Editing a minibinder against the cyclophilin-type domain of CWC27

Target, the cyclophilin-type domain of bovine spliceosome-associated protein CWC27 homolog: TNGKVLLKTTAGDIDIELWSKEAPKACRNFIQLCLEAYYDNTIFHRVVPGFIVQGGDPTGTGTGGESIYGVPFKDEFHSRLRFNRRGLVAMANAGPHDNGSQFFFTLGRADELNNKHTIFGKVTGDTVYNMLRLTEVDIDDEERPRNSHKIRSCEV

Starting design, a 67-residue minibinder: MTEEELDAFERAYRAREAERAQLRKEALSRGDRRLARQLQPQKGDYLILIYIEAQRERLRREREAAR

The predicted pose of the binder on its target:
Amino acid sequence: TNGKVLLKTTAGDIDIELWSKEAPKACRNFIQLCLEAYYDNTIFHRVVPGFIVQGGDPTGTGTGGESIYGVPFKDEFHSRLRFNRRGLVAMANAGPHDNGSQFFFTLGRADELNNKHTIFGKVTGDTVYNMLRLTEVDIDDEERPRNSHKIRSCEV
Amino acid sequence: MTEEELDAFERAYRAREAERAQLRKEALSRGDRRLARQLQPQKGDYLILIYIEAQRERLRREREAAR
Repeated sequence: TNGKVLLKTTAGDIDIELWSKEAPKACRNFIQLCLEAYYDNTIFHRVVPGFIVQGGDPTGTGTGGESIYGVPFKDEFHSRLRFNRRGLVAMANAGPHDNGSQFFFTLGRADELNNKHTIFGKVTGDTVYNMLRLTEVDIDDEERPRNSHKIRSCEV
Repeated sequence: MTEEELDAFERAYRAREAERAQLRKEALSRGDRRLARQLQPQKGDYLILIYIEAQRERLRREREAAR
């Protein structure tokens, strides 16, 4: 059974289908953070053109964000979930089993991320174009948008 | 991205990380825990390192395909 989340962003709505059977802890975390308005007004703080767009940090710095479990949680890799297309939704981390609240969307195939980041969903339908609009910003020398888009609210 | 552009991207990345690390070390040495916390490595740093390596591999393949 796959859940759905709608991120209402300044670049348009982004519809996400979640893969709860494959990544149950990541999906539960994402859904609950959305329900708690944890992501409300959080920016997409890092954009690497052609690669990823990253957000989900309430501090906006890239160093913050906590999981609902109170501690970093384990990776959930699945052999059928590969970084083989744009529009995948995955957990950011700073190493193994270091999942918090930060997540990213892929902007293309990124096989180098396989077995390093938990894939827990995909952007669905034409809302992938709104995801791409997140990247239509001026980016500084630290991959930060000068005028970042943000999540206004989430609907589960 | 050209190899020259990638070299510049990596050089810029490594320079700013070295500066962040030095500033964090200084903050810790004077007990400024709030600043030290703000100066921690970002979650996205792992992605940047992976990206750099992947781009170098792509450029290597392109050189091999050209000759």

The site on the target combines a largely hydrophobic patch (F51, I52, F104, L113 and H117) with charged neighbours R46, E112 and K116. The binder lays its third helix across this surface. The binder loop preceding that helix meets target G62, N93, D98 and Q102, while the first helix faces the target's acidic D141, E142 and E143. All structures and changes in binding here are computed, not measured.

Round 1. L47M changes a third-helix leucine that rests against target F51, F104, L113 and H117. Introducing it increases predicted affinity, and the variant becomes the working design. Methionine keeps those partners and adds target I52; its flexible, unbranched chain probably fits the patch more closely.

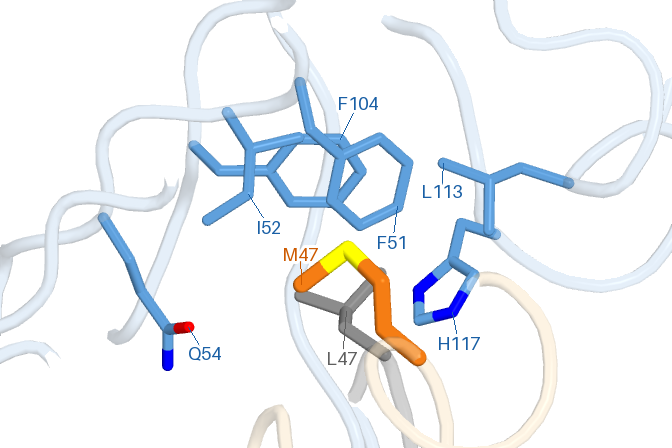
L47M, with the old side chain gray, the new one orange, and target residues including F51, I52 and F104 blue. Throughout, dashed lines are the polar contacts of just the one model drawn; the text follows the consensus of the predictions, so the two can differ.

Round 2. Q42Y+K43Q+Y51L alters the binder's loop and third helix. Q42 hydrogen-bonds to target R46, K43 forms a salt bridge with target D98, and Y51 touches target F51. The combination is a large predicted loss for binding. The variant cannot be placed reliably on the target; removing the lysine's charge may contribute, but the edits' effects are not separated.

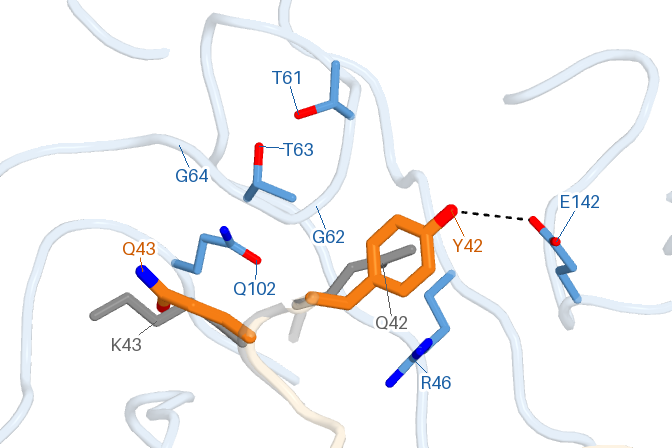
Q42Y and K43Q with target R46, G62 and Q102.

Round 3. F9R+Q42L+Y51L replaces first-helix F9, which leans on target E143, along with Q42 and Y51, the partners of target R46 and F51. So, variant versus working design: they are predicted to bind about the same, and the edits are dropped. R9 pairs with target E143, while binder R16 shifts its salt bridge to target E142. L42 touches target G62 and T63 without the hydrogen bond, and L51 still meets target F51. Gains and losses may cancel.

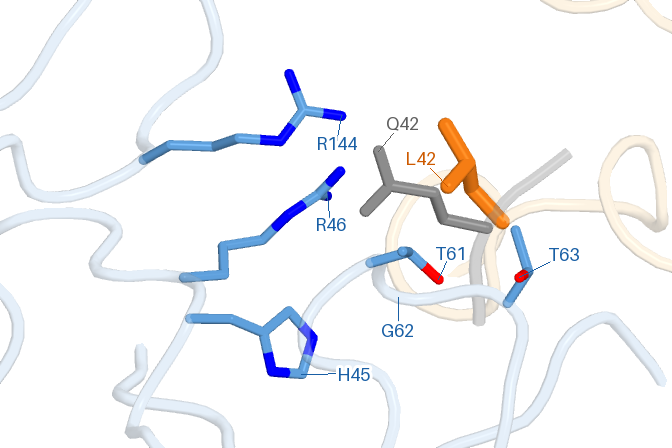
Q42L with target R46, G62 and T63.

Round 4. Y51L alone replaces the binder ring lying against target F51. Introducing it decreases predicted affinity. No dependable model of the complex emerges, so a need for aromatic packing is only an inference. The companion edits in round 3 apparently offset this cost.

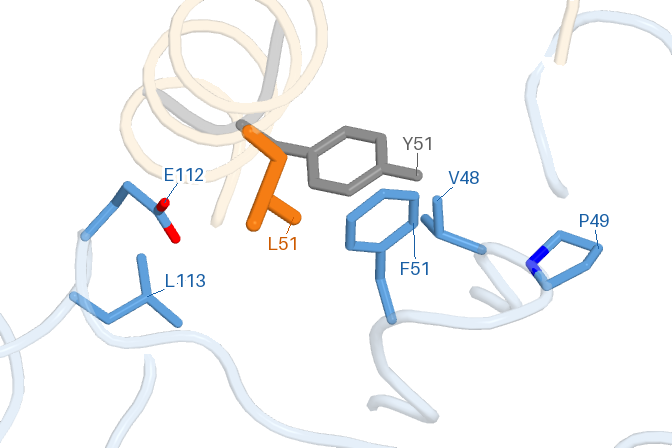
Y51L with target V48, P49 and F51.

Round 5. M47Q puts an amide where the binder's methionine contacts the hydrophobic patch. It is a predicted loss for binding. Glutamine retains target F51, F104 and H117 but loses I52 and L113. Although similar in length to methionine, it probably pays a penalty for burying its polar tip.

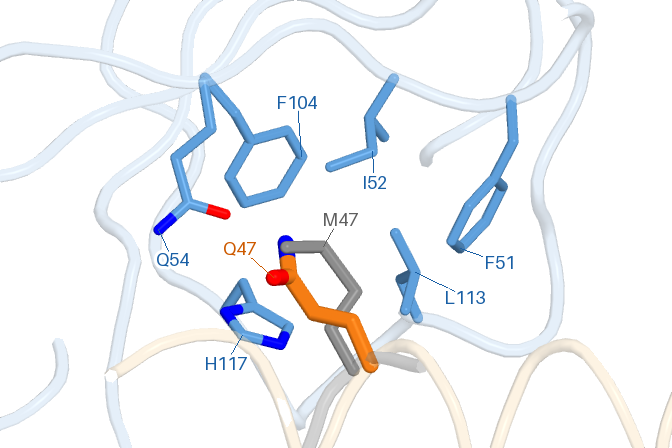
M47Q with target F51, I52 and L113.

Round 6. M47F+I50A+Y51L reshapes the third helix, where M47 occupies the patch, I50 touches target E112 and K116, and Y51 meets target F51. Against the working design, the variant is expected to bind far more weakly. Its placement is uncertain, leaving no contacts to explain the result.

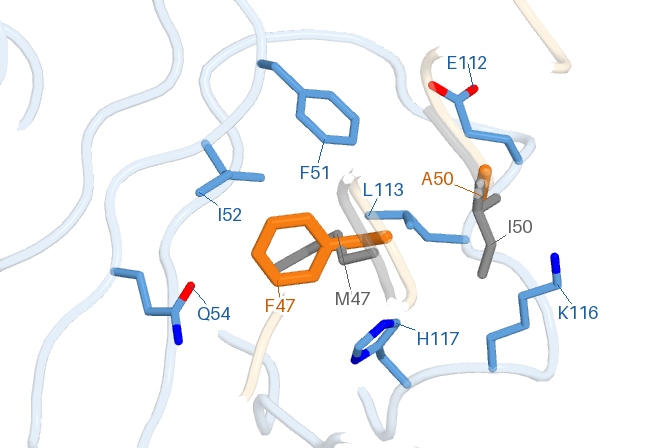
M47F and I50A with target F51, E112, L113 and K116.

Round 7. M47F alone exchanges the methionine on the patch for an aromatic ring. Introducing it lowers computed affinity. Phenylalanine reaches the same target residues, but binder I48 loses contact with target R46. The rigid ring may fit less comfortably: having the same neighbours does not guarantee equally good packing.

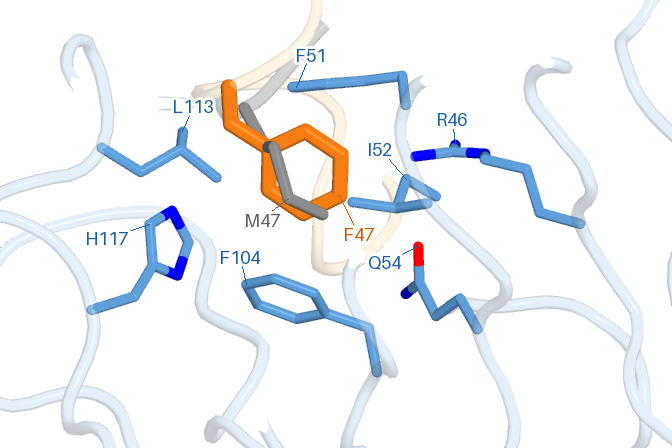
M47F with target R46, F51 and F104.

Round 8. D45N neutralizes a third-helix aspartate that forms a salt bridge with target R46. It is a slight predicted gain for binding and joins the working design. Asparagine hydrogen-bonds to the same arginine. A neutral amide may cost less to withdraw from water while still supplying a polar partner.

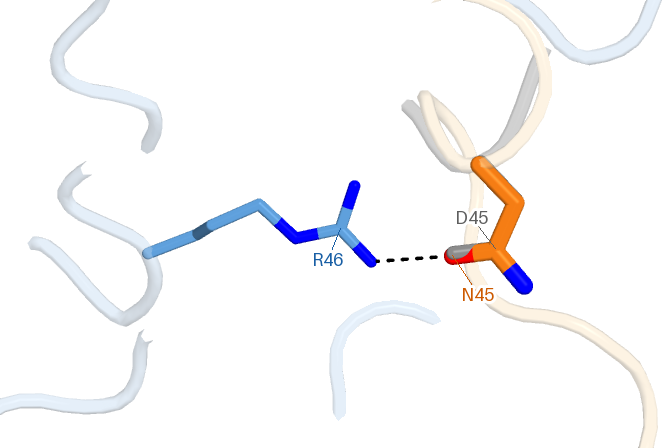
D45N with target R46.

Round 9. R37L replaces a second-helix arginine that only grazes target T63. Variant and working design are predicted to bind about equally, so R37 stays. Leucine makes the same marginal contact, suggesting that this position contributes little.

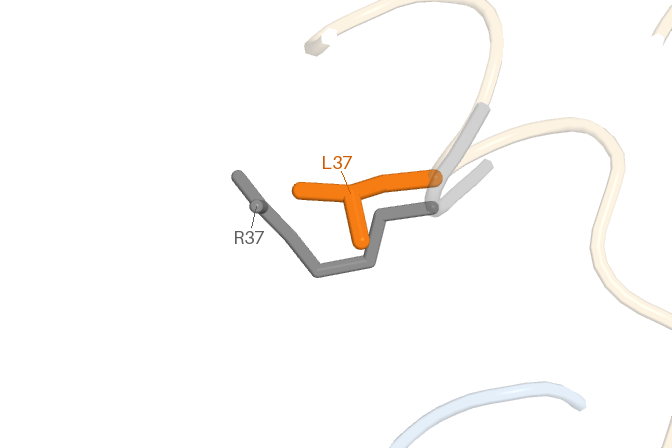
R37L, with no target residue near enough to draw.

Round 10. E17Y+Q42G+N45D changes binder E17, which has no lasting target contact, and Q42 and N45, both hydrogen-bonded to target R46. Introducing the set decreases modelled affinity. Y17 remains unengaged, D45 restores the salt bridge, and G42 merely brushes the target's loops. Losing glutamine's hydrogen bond, loosening the loop with glycine and reversing round 8 could all contribute.

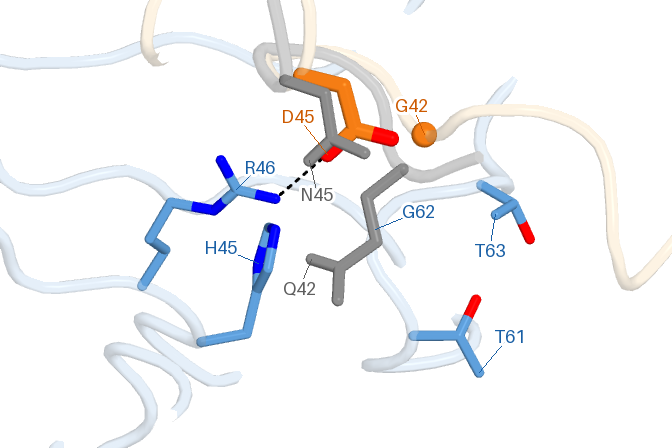
Q42G and N45D with target R46, G62 and T63.

Round 11. K43P replaces the loop lysine whose backbone bonds to target Q54 and G62 and whose charge pairs with target D98. It is a computed loss for binding. Proline keeps the bond to target Q54 and sits against A92, N93 and Q102, but the G62 and D98 links disappear. Its lack of both a backbone NH and a positive charge is the likely reason.

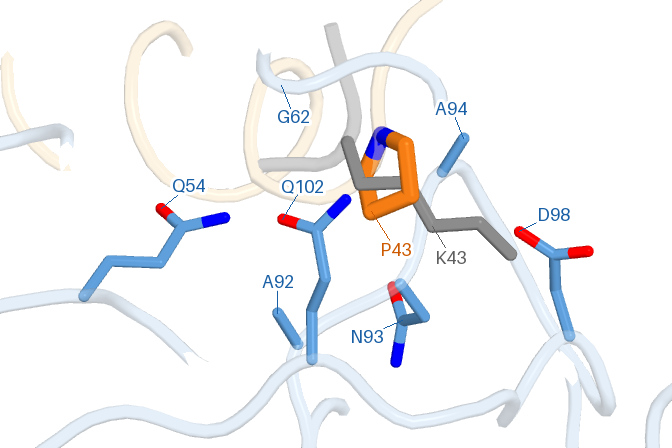
K43P with target Q54, G62, D98 and Q102.

Round 12. Q38W enlarges a second-helix residue that scarcely reaches target T63. Compared with the working design, the variant is predicted to bind more weakly. Tryptophan settles against target T59 and T61, but binder R16 and K43 lose their hydrogen bonds to the target backbone. The added bulk may nudge the binder away from more useful interactions.

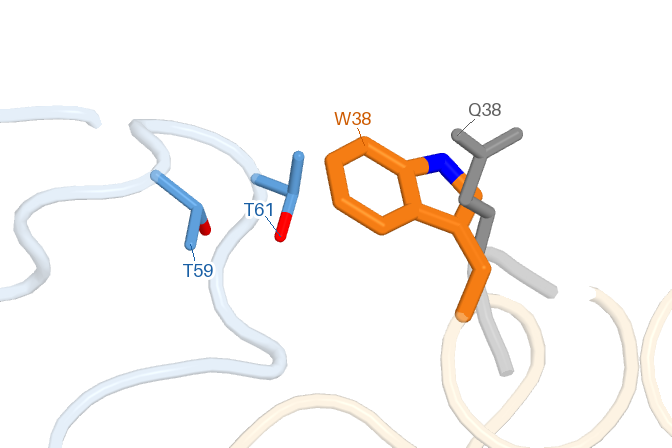
Q38W with target T59 and T61.

Round 13. M47L restores the original leucine where methionine currently touches target F51, F104, L113 and H117. Introducing it reduces predicted affinity. Leucine has the same partners, so these contacts do not explain the difference. Binder K43 loses its contact with target N93 and its bond to the D98 backbone, perhaps reflecting a subtle change in seating.

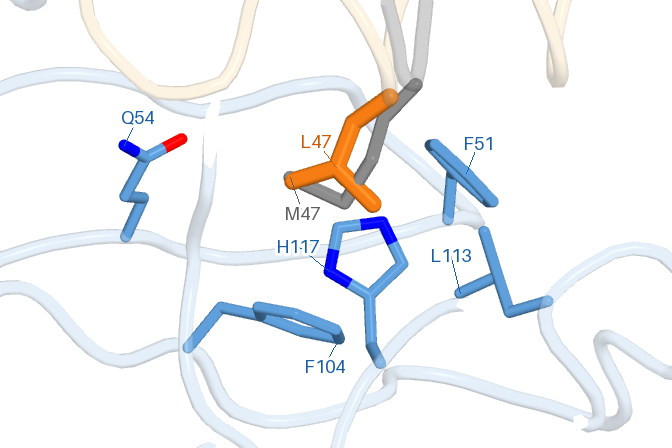
M47L with target F51, F104, L113 and H117.

Round 14. I50L moves the branch point of a third-helix side chain lying against target E112 and K116. It is a predicted gain for binding and enters the working design. Leucine also reaches target L113, and binder Y46 gains a hydrogen bond to target K116. Branching farther from the backbone may suit both the helix and this edge of the patch.

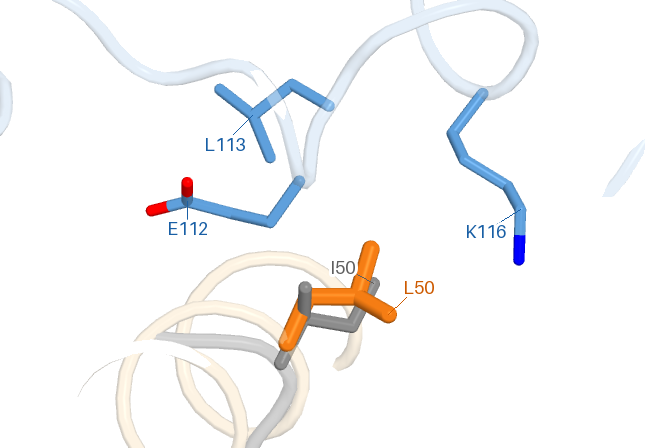
I50L with target E112, L113 and K116.

Round 15. F9L+M47L+L50I changes the binder's ring beside target E143, its methionine on the patch, and its leucine against target E112, L113 and K116. The variant is expected to bind far more weakly than the working design. L9 hardly reaches target E143, L47 retains only target H117, and I50 loses target K116. The Q42 and N45 side chains also release target R46, suggesting that the combined changes unsettle the wider interface.

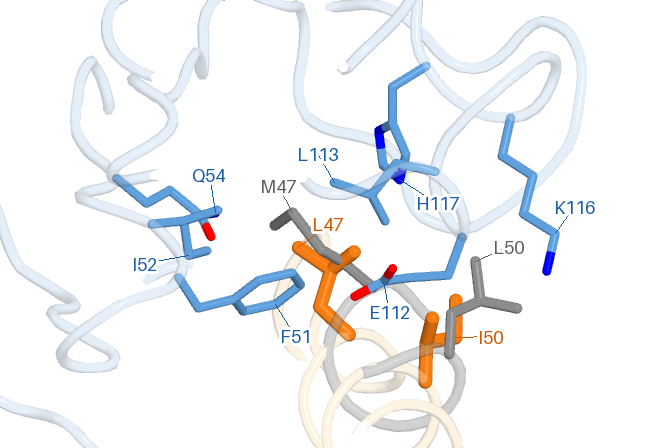
M47L and L50I with target F51, E112, L113 and H117.

Round 16. Y13F removes the hydroxyl from a first-helix tyrosine with no persistent target contact. Introducing it leaves predicted affinity essentially unchanged, and it is not kept. Phenylalanine likewise finds no steady partner, so the hydroxyl seems to matter little here.

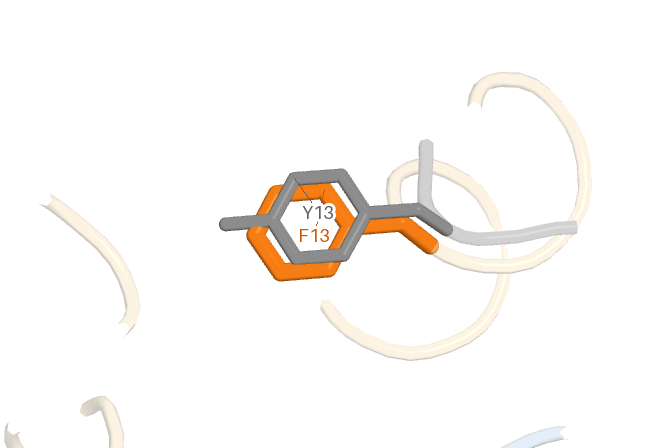
Y13F, with no target residue within drawing distance.

Round 17. E26K+Q42L+K43P changes first-helix E26, which has no stable target partner, and the loop residues bonded to target R46, G62 and D98. The set is a modelled loss for binding. K26 stays unengaged, those loop bonds vanish, and binder M47 loses target L113 and H117. The result agrees with round 11, although proline need not be the only cause.

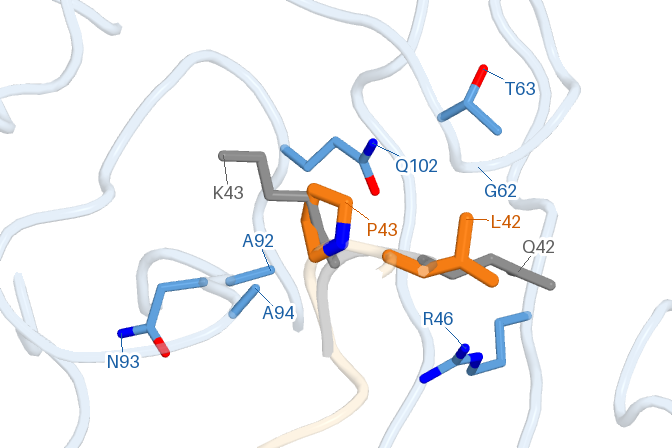
Q42L and K43P with target R46, G62, N93 and Q102.

Round 18. M47L is now tested beside binder L50, with methionine touching the whole hydrophobic patch. So, variant versus working design: the variant is predicted to bind more weakly. Leucine gives up target I52 and keeps the rest. Since methionine is also preferred without that contact in round 13, overall fit is a likelier explanation than reach alone.

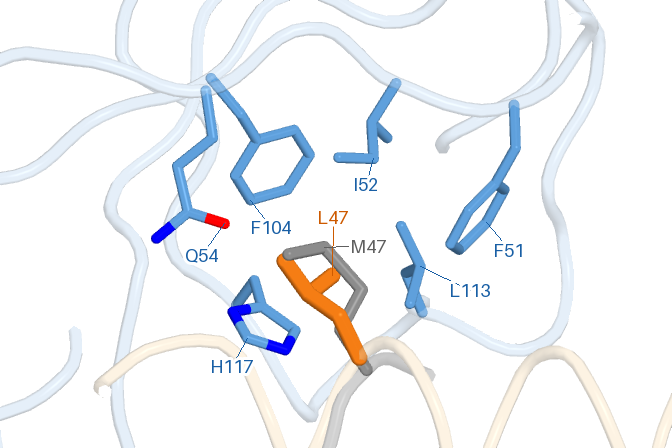
M47L with target F51, I52 and F104.

Round 19. Y13F+E17L+R67Q changes two first-helix residues and the binder's C-terminal residue, none in steady contact with the target. Introducing them increases predicted affinity, and all are kept. F13 just grazes target E143, while L17 and Q67 remain unengaged. Binder I48 gains target F51, but Y46 loses its bond to target K116 and L50 loses target L113. These contacts do not clearly explain the gain, and no single edit can take the credit.

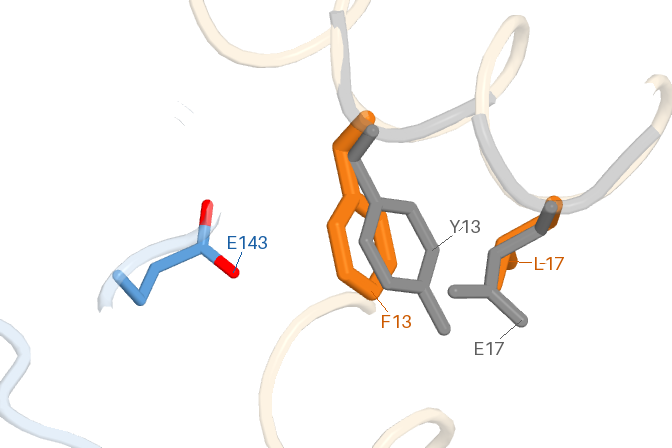
Y13F and E17L with target E143.

The best design is that of round 19, carrying Y13F+E17L+D45N+L47M+I50L+R67Q. Its interface is modelled with confidence, and it is predicted to bind far better than the starting design.

Final sequence: MTEEELDAFERAFRARLAERAQLRKEALSRGDRRLARQLQPQKGNYMILLYIEAQRERLRREREAAQ

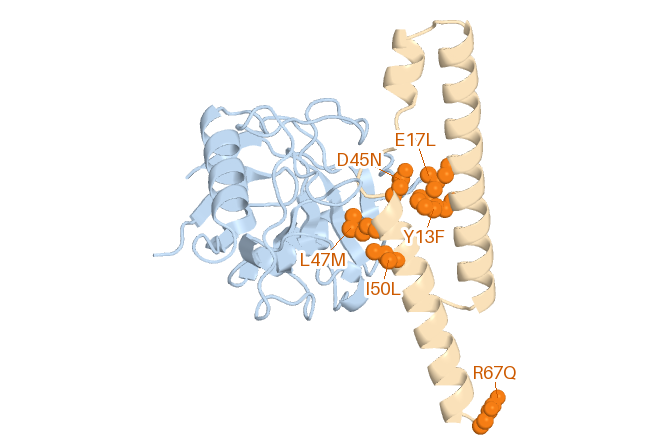
The final complex, with the target pale blue, the binder pale orange and side chains that differ from the start as orange spheres.

Against this target, the predictions favor a binder helix that fits the hydrophobic patch closely. Binder position 47 prefers flexible, nonpolar methionine to leucine, phenylalanine or glutamine. Position 50 prefers leucine to isoleucine beside target E112 and K116, and tyrosine is a safer choice than leucine at 51, against target V48 and F51.

Around that core, the predictions favor keeping the polar links. Binder K43 supplies a backbone NH near target G62 and a charge for target D98. Binder Q42 and N45 offer amides to target R46, with asparagine only slightly ahead of aspartate and Q42 never tested alone. Binder F9 and R16 remain against the target's acidic loop. The changes to avoid are proline at 43, tryptophan at 38, and combinations that replace M47 and its helix neighbours together.